# A minibinder against a CheW-like domain

The target was a CheW-like domain-containing protein from unclassified Acidobacteriota, and the sequence used may represent a single domain of it.

Target sequence: MQLLVVLTRGGGRWGLARDAVREVVRQADGLAVATEEGLVRADAVLDVAAHLNVRPPGAVVARFWPGHCLGVAIHDGAPVVVVSPAALPPVLQAE

The site combined a helical patch around Val60, Val61 and Phe64, with Trp65 beside it, and a strand surface including Trp14, Val72, Ile74, Pro79 and Val81. Target loops contributed Gly10, Asn53, Arg55 and Pro57. The binder was a 64-residue minibinder with three helices.

Starting binder sequence: MTKKNEKLKKKAQKRLKKKIEKGKATIYDLVLLMVIASGYVEEPGFDMEFVIKNLERADKYENQ

This is the structural model for those sequences.
């Protein structure tokens, strides 16, 4: 699975499945990533990564963040949190 | 796993446990738990200090 890896202000790294991404739109203060589920707000596109090993969340994370996190990968030594566009954390919400 | 990574992992696990018990864990605290639980700390070349610093910077920015 390919991931679109985006960066939020502060340096957080988040991954979206590439096949969920319809387009990336430049905005005055960042980017909007259009998906079938809506808009994902980001500061920049960091990479389109084809071979990241995404490991599923453990039971603790699943309990506290149910259904939102698909897993974690390491990209250039830093964690990338893979999320569903259907259940974005607030930092990625376009509002 | 390097001794430095092991020391940092144990220190982080103590801190994260306390934050969860107090209801103070942020999303980035959960990410660090996920990295630890997923076994990435055991991988050759993994740098626990870099990962912790990366997550702490994002956490401070978003929660300041």
């Amino acid at each position: 699975m390919q991931l679109l890896v985006v960066l939020t202000r502060g340096g957080g790294r988040w991954g979206l499945a590439r096949d969920a991404v319809r387009e990336v739109v430049r905005q005055a203060d960042g980017l909007a990533v259009a998906t079938e589920e809506g808009l994902v707000r980001a500061d920049a596109v960091l990479d389109v990564a084809a071979h990241l090993n995404v490991r599923p969340p453990g039971a603790v994370v699943a309990r506290f963040w149910p259904g939102h996190c698909l897993g974690v990968a390491i990209h250039d030594g830093a964690p990338v949190v893979v999320v569903s566009p259907a259940a974005l954390p607030p930092v990625l919400q376009a509002e | 796993m390097t001794k430095k990574n092991e020391k940092l992992k144990k220190k982080a696990q103590k801190r994260l446990k306390k934050k969860i018990e107090k209801g103070k864990a942020t999303i980035y605290d959960l990410v660090l738990l996920m990295v630890i639980a997923s076994g990435y700390v055991e991988e050759p070349g993994f740098d626990m200090e870099f990962v912790i610093k990366n997550l702490e910077r994002a956490d401070k920015y978003e929660n300041q």

Every effect on binding described here came from a calculation on a predicted structure, and none from an experiment. In each round, a script mutated the incumbent, the best design up to that point.

## Helix 2 and the following loop

Round 1 combined I27A, L30F, V31I and M34Y in binder helix 2. Ile27 had rested against target Trp65 and Pro89, Leu30 against Phe64, and Val31 against Val81, while Met34 had reached target Pro57, Val61, Cys69, Gly71 and Val72. The modelled interface deteriorated sharply, and the binder could not be placed reliably. A rigid tyrosine may have fitted poorly where flexible methionine had lain, but no single mutation could be blamed.

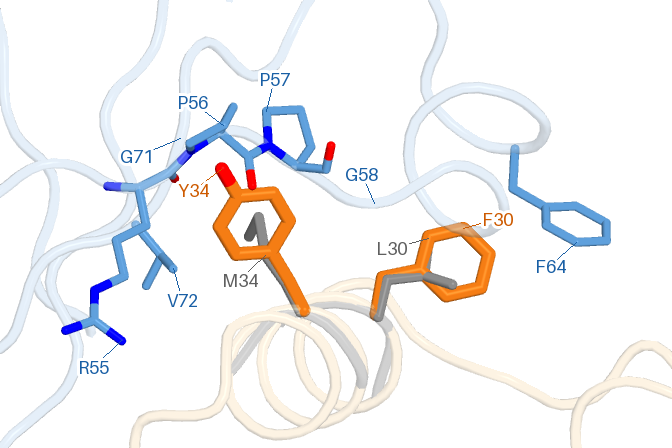
M34Y and L30F overlaid on the incumbent's pose, with old side chains in gray, new ones in orange, and target residues including Pro57, Phe64 and Val72 in blue. These views use one predicted model apiece and draw its polar contacts as dashes; the description keeps to bonds found in a majority of the models.

In round 2, Y40A shortened a binder loop residue that had hydrogen-bonded to the backbone of target Asn53 and Val72 and lain against Arg55, Val72, Ala73 and Ile74. It was predicted to impair binding severely. No dependable pose emerged, probably because a methyl group could not cover the surface that the ring had occupied.

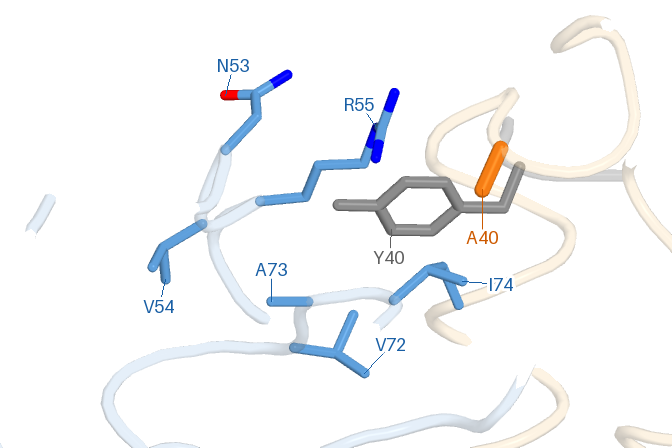
Y40A beside target Asn53, Arg55 and Val72 to Ile74.

Round 3 tested E43R in the same loop, where Glu43 had formed a salt bridge with target Arg55. The prediction was a strongly destabilized complex with no well-defined arrangement. Replacing an attraction with two neighbouring positive charges was the likely cause.

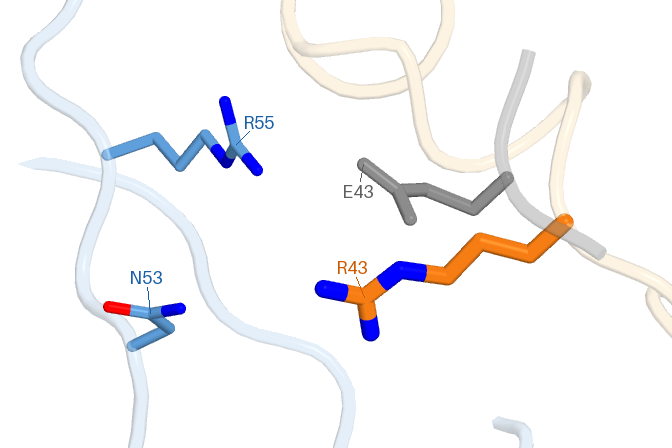
E43R with target Asn53 and Arg55.

## Helix 3, helix 1 and the methionine contact

Round 4 introduced A58S in binder helix 3, at an alanine whose backbone had hydrogen-bonded to that of target Gly10. The modelled interface improved, and the variant became the incumbent. Ser58 kept that bond and added hydrogen bonds to the backbone of target Gly10 and Gly12, while binder Ile27 gained contact with target Pro66. Glycines leave their backbone accessible, which plausibly suited a small hydroxyl-bearing partner.

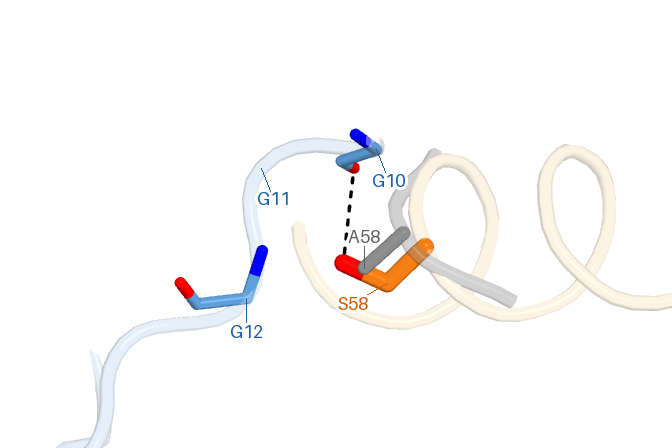
A58S next to target Gly10, Gly11 and Gly12.

K9M, in round 5, replaced a helix 1 lysine that had made no persistent contact with the target. A large loss of binding was predicted, and the binder's placement became uncertain. The contacts offered no explanation.

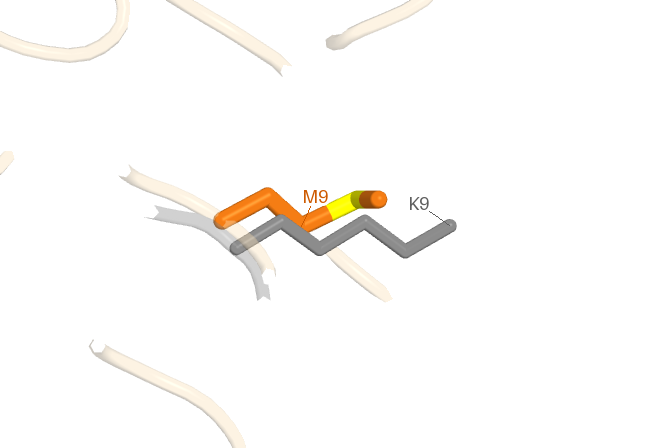
K9M on the binder, with no target residue near enough to be drawn.

Round 6 brought together M34A, F50K, N54Q and S58A. Met34 had spanned the target surface around Pro57 and Val72. In helix 3, Phe50 had covered target Gly77 and Ala78, Asn54 had grazed Gly11, Ala78 and Pro79, and Ser58 had bonded to Gly10 and Gly12. The set was predicted to destabilize the complex greatly. Ala34 retained only target Pro57, Lys50 merely brushed Asp76, Gln54 stayed marginal, and Ala58 kept just the backbone bond to Gly10. Binder Val31 and Leu33 also lost target Pro79 and Val60, respectively. Reduced nonpolar packing probably contributed, though the mutations were not separated.

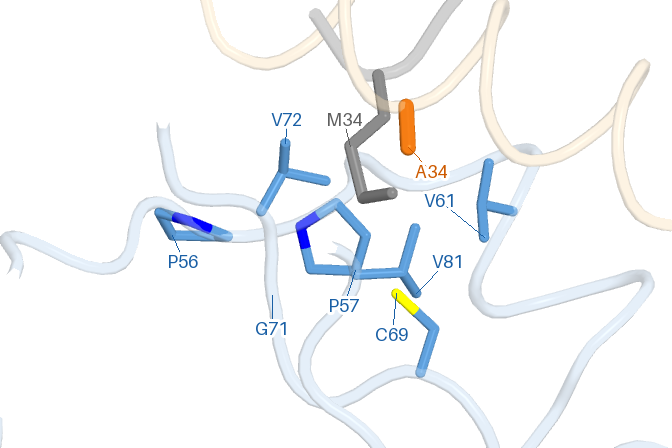
M34A among target Pro57, Val61, Cys69, Gly71 and Val72.

## The aromatic patch and the edges of the site

Round 7 made the mutation L30I, where the binder's leucine had leaned on target Phe64 and Trp65. The modelled interface deteriorated badly, leaving no trustworthy pose. Isoleucine matches leucine in size but branches closer to the backbone, so shape appeared to matter beyond hydrophobicity alone.

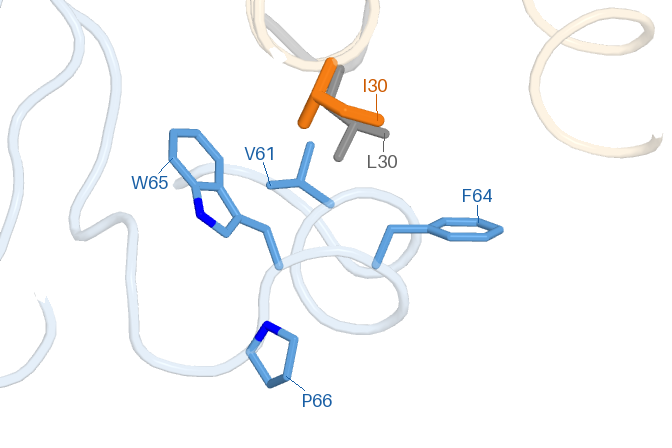
L30I near target Val61, Phe64, Trp65 and Pro66.

In round 8, helix 2 received I27N, L30Y, M34S and S38Y. Ile27 had touched target Trp65 and Pro66, Leu30 the Phe64 and Trp65 rings, and Met34 the surface around Val61. Ser38 had lain against target Arg55 and made a backbone hydrogen bond to it. These mutations were predicted to impair binding heavily, and no clear binding mode remained. Making the nonpolar face more polar while enlarging a small contact residue could have disrupted it in several ways.

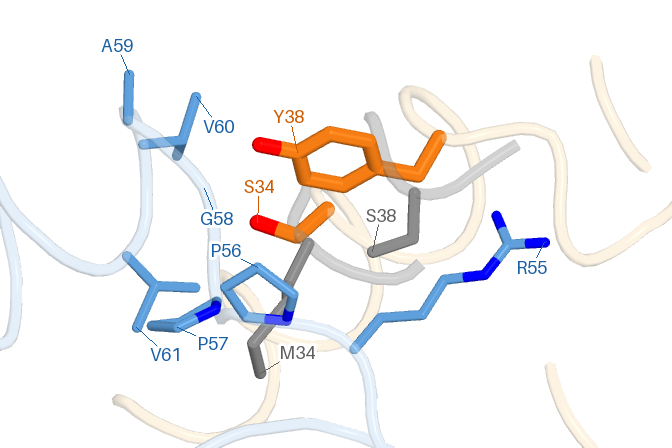
M34S and S38Y along the target stretch from Arg55 to Val61.

Round 9 tried E62F near the end of helix 3, where Glu62 had contacted target Val91. The complex was predicted to be much less stable, and its geometry was unresolved. The ring may have been too bulky for this edge, although the contacts did not establish a cause.

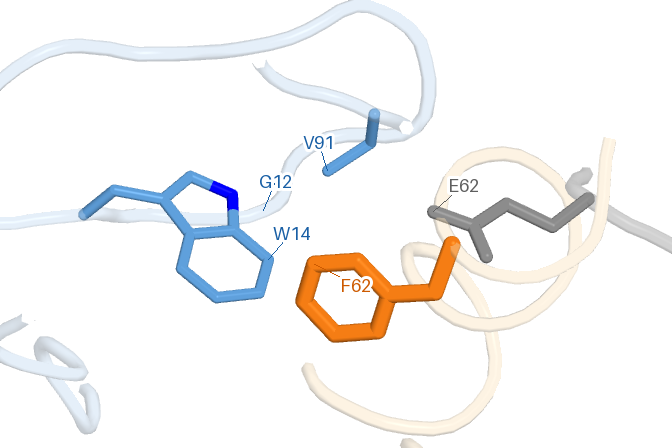
E62F overlaid on the incumbent's pose, with target Gly12, Trp14 and Val91.

I27L followed in round 10, at the binder residue adjoining target Trp65 and Pro66. The modelled interface deteriorated markedly. Leu27 kept Trp65 but met target Trp14 in place of Pro66, suggesting that the different branching directed the side chain to a less useful spot.

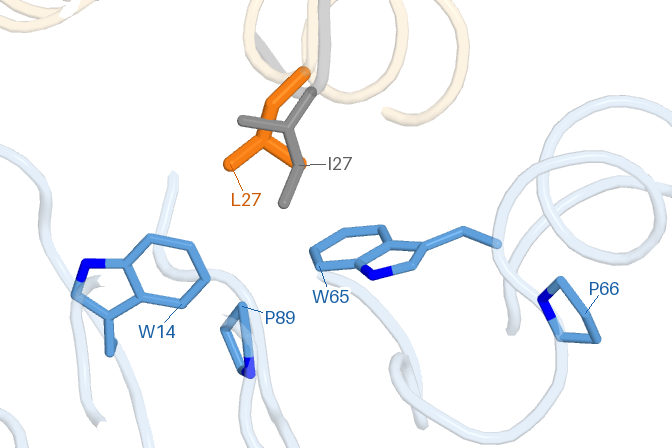
I27L with target Trp14, Trp65, Pro66 and Pro89.

Round 11 combined I20L, V31I, Y40F and N54W. Ile20 in helix 1 had touched target Phe64, and Val31 had met Trp65, Pro79 and Val81. Tyr40 had bonded to the target backbone at Asn53 and Val72, while Asn54 had made only glancing contacts. The combination was predicted to impair binding. Leu20 kept target Phe64, Ile31 lost Trp65, Phe40 packed without the hydrogen bonds, and Trp54 reached Arg13 and Ala78. Binder Tyr28 lost target Trp14, and Ser58 lost part of its bonding to the target glycines. The large tryptophan may have displaced helix 3, but it was not tested alone.

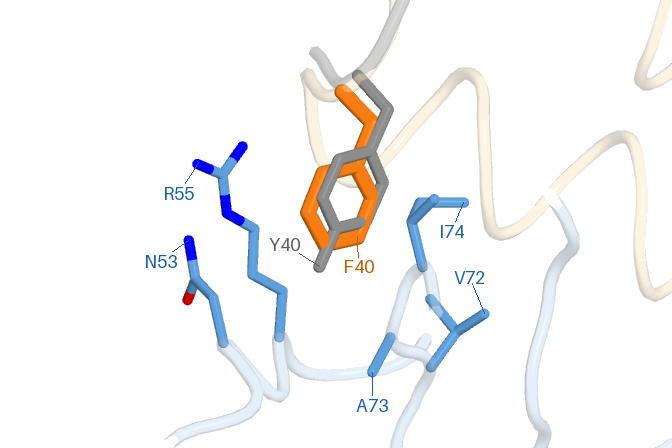
Y40F with target Asn53, Arg55 and Val72 to Ile74.

With L30Q, round 12 put an amide where binder Leu30 had met target Phe64 and Trp65. Predicted binding fell steeply, and the model gave no reliable placement. Burying a polar group against those rings probably carried a desolvation cost that nothing repaid.

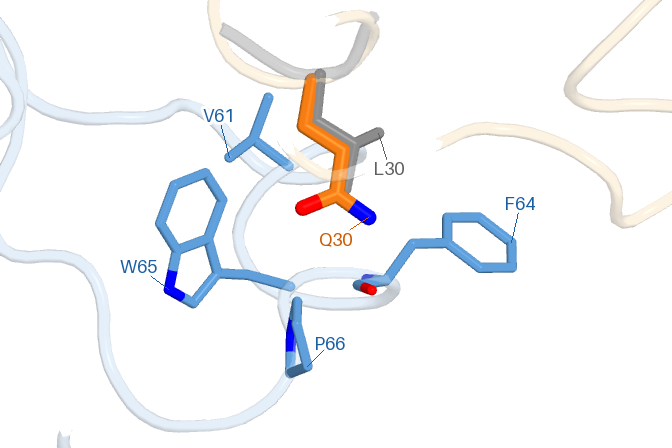
L30Q overlaid on the incumbent's pose, near target Phe64 and Trp65.

Round 13 placed a ring at that same leucine contact through L30F. The modelled interface deteriorated. Phe30 still touched target Phe64 and Trp65, but binder Ile27 lost target Pro66, and Ser58 lost its backbone-to-backbone bond with Gly10. The ring seemed chemically compatible, yet large enough to shift the binder.

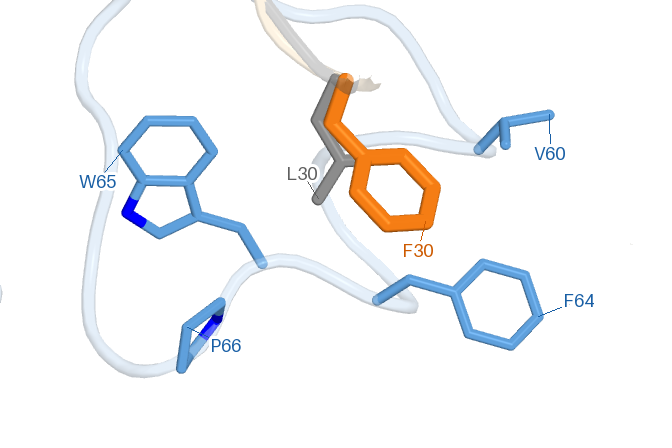
L30F beside target Val60, Phe64, Trp65 and Pro66.

## The strand surface around Val72

In round 14, V35I enlarged a helix 2 valine that had only skimmed target Val72 and Pro79. This was predicted to destabilize the complex substantially. Ile35 made fuller contact with Val72, but binder Ile20 lost target Phe64, Val31 lost Pro79, and Ser58 lost its backbone-to-backbone bond with Gly10. The added carbon may have acted as a wedge, gaining local contact at the expense of the wider fit.

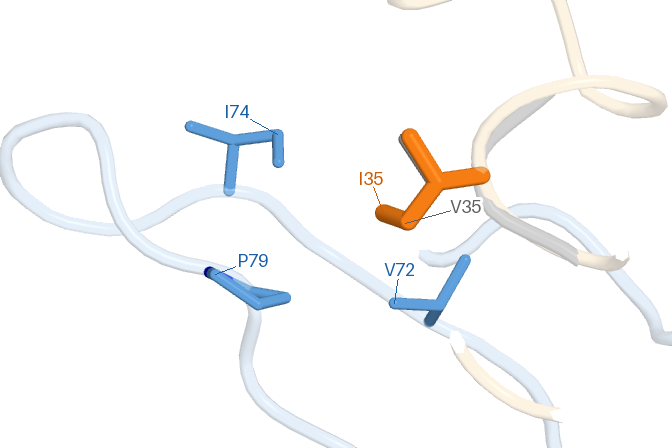
V35I facing target Val72, Ile74 and Pro79.

Round 15 tested Y40F alone, removing the hydroxyl from the tyrosine that had bonded to the backbone of target Asn53 and Val72. The mutation was predicted to improve binding and joined A58S in the incumbent. Phe40 lay against target Asn53, Arg55, Val72, Ala73 and Ile74. Together with Y40A, this suggested that the ring supplied the useful interaction and that the hydroxyl's bonds did not repay its burial. It also pointed to the accompanying mutations as the trouble in round 11.

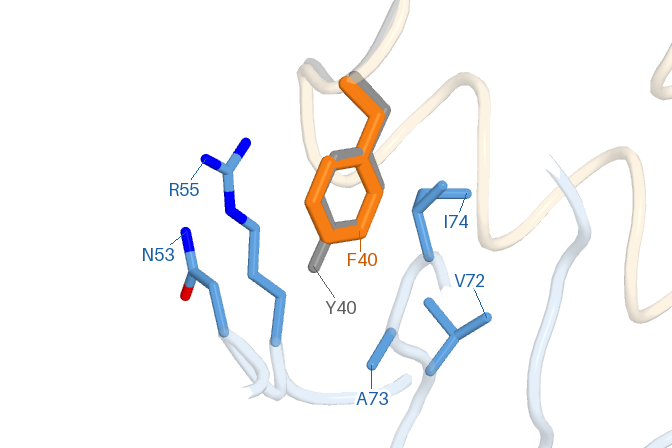
Y40F against target Asn53, Arg55, Val72, Ala73 and Ile74.

## The glycine turn and positions outside the interface

Round 16 applied Y28L, E43Y, V51I and S58H. Tyr28 had contacted target Trp14, Glu43 had paired with Arg55, Val51 had rested on Pro79, and Ser58 had bonded to the Gly10 and Gly12 backbone. The modelled interface deteriorated severely, with no credible pose. Loss of the salt bridge and crowding at the glycines were both plausible causes, but neither was isolated.

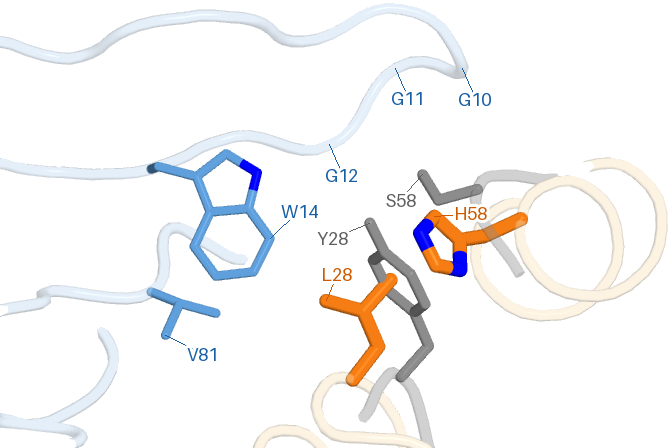
S58H and Y28L overlaid on the incumbent's pose, with target Gly10 to Gly12, Trp14 and Val81.

Round 17 applied K9M, A37N, M48L and S58A. Binder Lys9, Ala37 and Met48, in helices 1, 2 and 3, had lacked lasting target contacts, whereas Ser58 had bonded to target Gly10 and Gly12. The set was predicted to stabilize the complex, and all four mutations were carried forward. Met9, Asn37 and Leu48 likewise made no lasting contact, and Ala58 formed a backbone bond with target Gly10. Binder Leu33 gained target Val61, Val35 traded Pro79 for Val72, and Phe40 lost Asn53.

These contacts did not clearly explain the gain, which may have reflected altered packing within the binder. Context seemed to matter, since K9M alone had been predicted to impair binding greatly and S58A undid an earlier improvement.

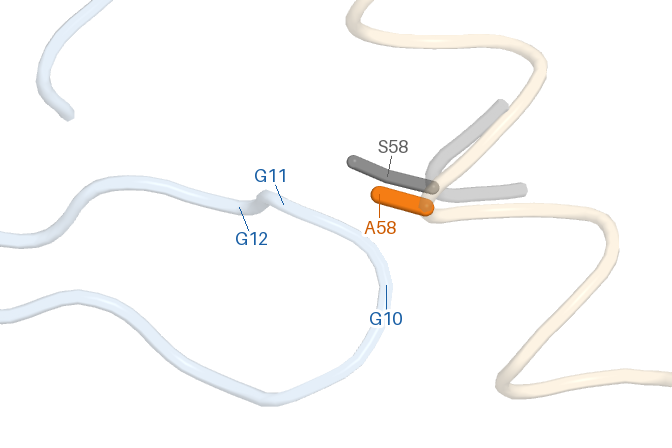
S58A next to target Gly10, Gly11 and Gly12.

## Contacts with Phe64 and Arg55

Round 18 tried L30F on the new incumbent, whose Leu30 had also lain against target Phe64 and Trp65. It was predicted to impair binding. Phe30 now touched target Val61 and Phe64, while binder Ile20 lost Phe64 and Leu33 lost Val61. The ring appeared to take over surface that its neighbours had been using.

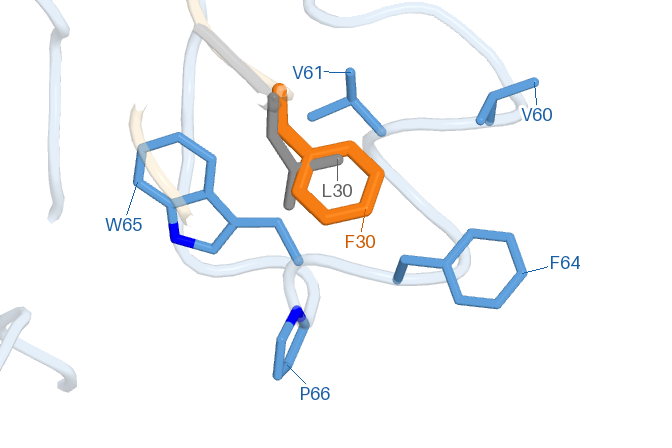
L30F among target Val60, Val61, Phe64 and Trp65.

In round 19, G39D added a carboxylate at a binder loop glycine that had lightly touched target Arg55. The modelled interface deteriorated greatly. Asp39 formed a salt bridge with Arg55 and binder Phe40 regained target Asn53, but Ile27, Leu33 and Val35 lost target Pro66, Val61 and Val72, respectively. The loop may have needed glycine's flexibility, or the new ion pair may have drawn helix 2 out of position.

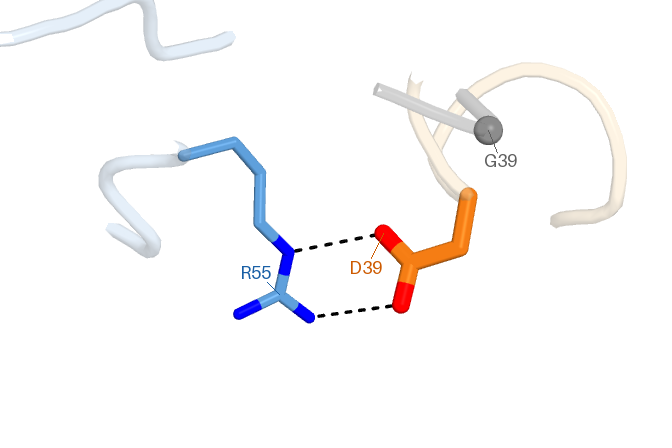
G39D beside target Arg55.

## What the target favored in a binder

The best design was the incumbent from round 17, which differed from the start by K9M, A37N, Y40F and M48L. It was predicted to bind far better than the starting design, and its interface was modelled with confidence.

Final binder sequence: MTKKNEKLMKKAQKRLKKKIEKGKATIYDLVLLMVINSGFVEEPGFDLEFVIKNLERADKYENQ

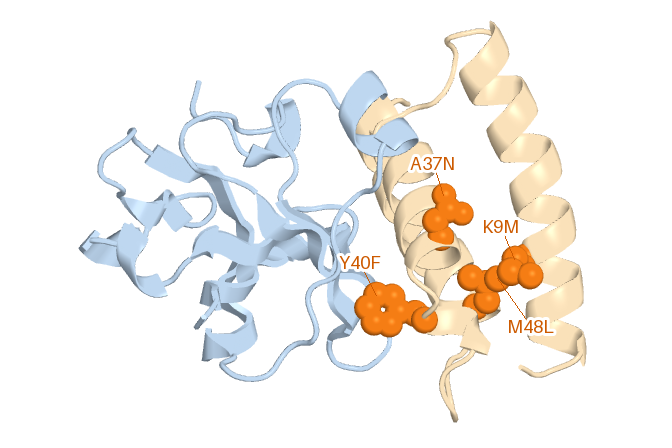
The whole final complex, with the target in pale blue, the binder in pale orange and side chains that differ from the start as orange spheres.

The predictions favored a closely fitted nonpolar face on binder helix 2. Ile27, Leu30 and Val31 gathered around target Trp65, Leu30 and helix 1 residue Ile20 covered Phe64, and the long, flexible Met34 reached between target Pro57, Val61 and Val72. Single mutations supported isoleucine at position 27, leucine at 30 and valine at 35, whereas the case for Met34 rested on its contacts and on combined mutations.

In the binder loop, the predictions favored glycine at 39, an aromatic ring at 40, preferably phenylalanine, and an acidic residue at 43 opposite target Arg55. In helix 3, nonpolar Phe50, Val51 and Leu55 covered target Gly77 to Pro79, and a small alanine or serine at 58 allowed bonding to the Gly10 backbone. The predictions disfavored added bulk, altered branching or polar groups on the helix 2 contact face, a positive charge at 43, phenylalanine at 62, and new local contacts gained at the expense of packing elsewhere.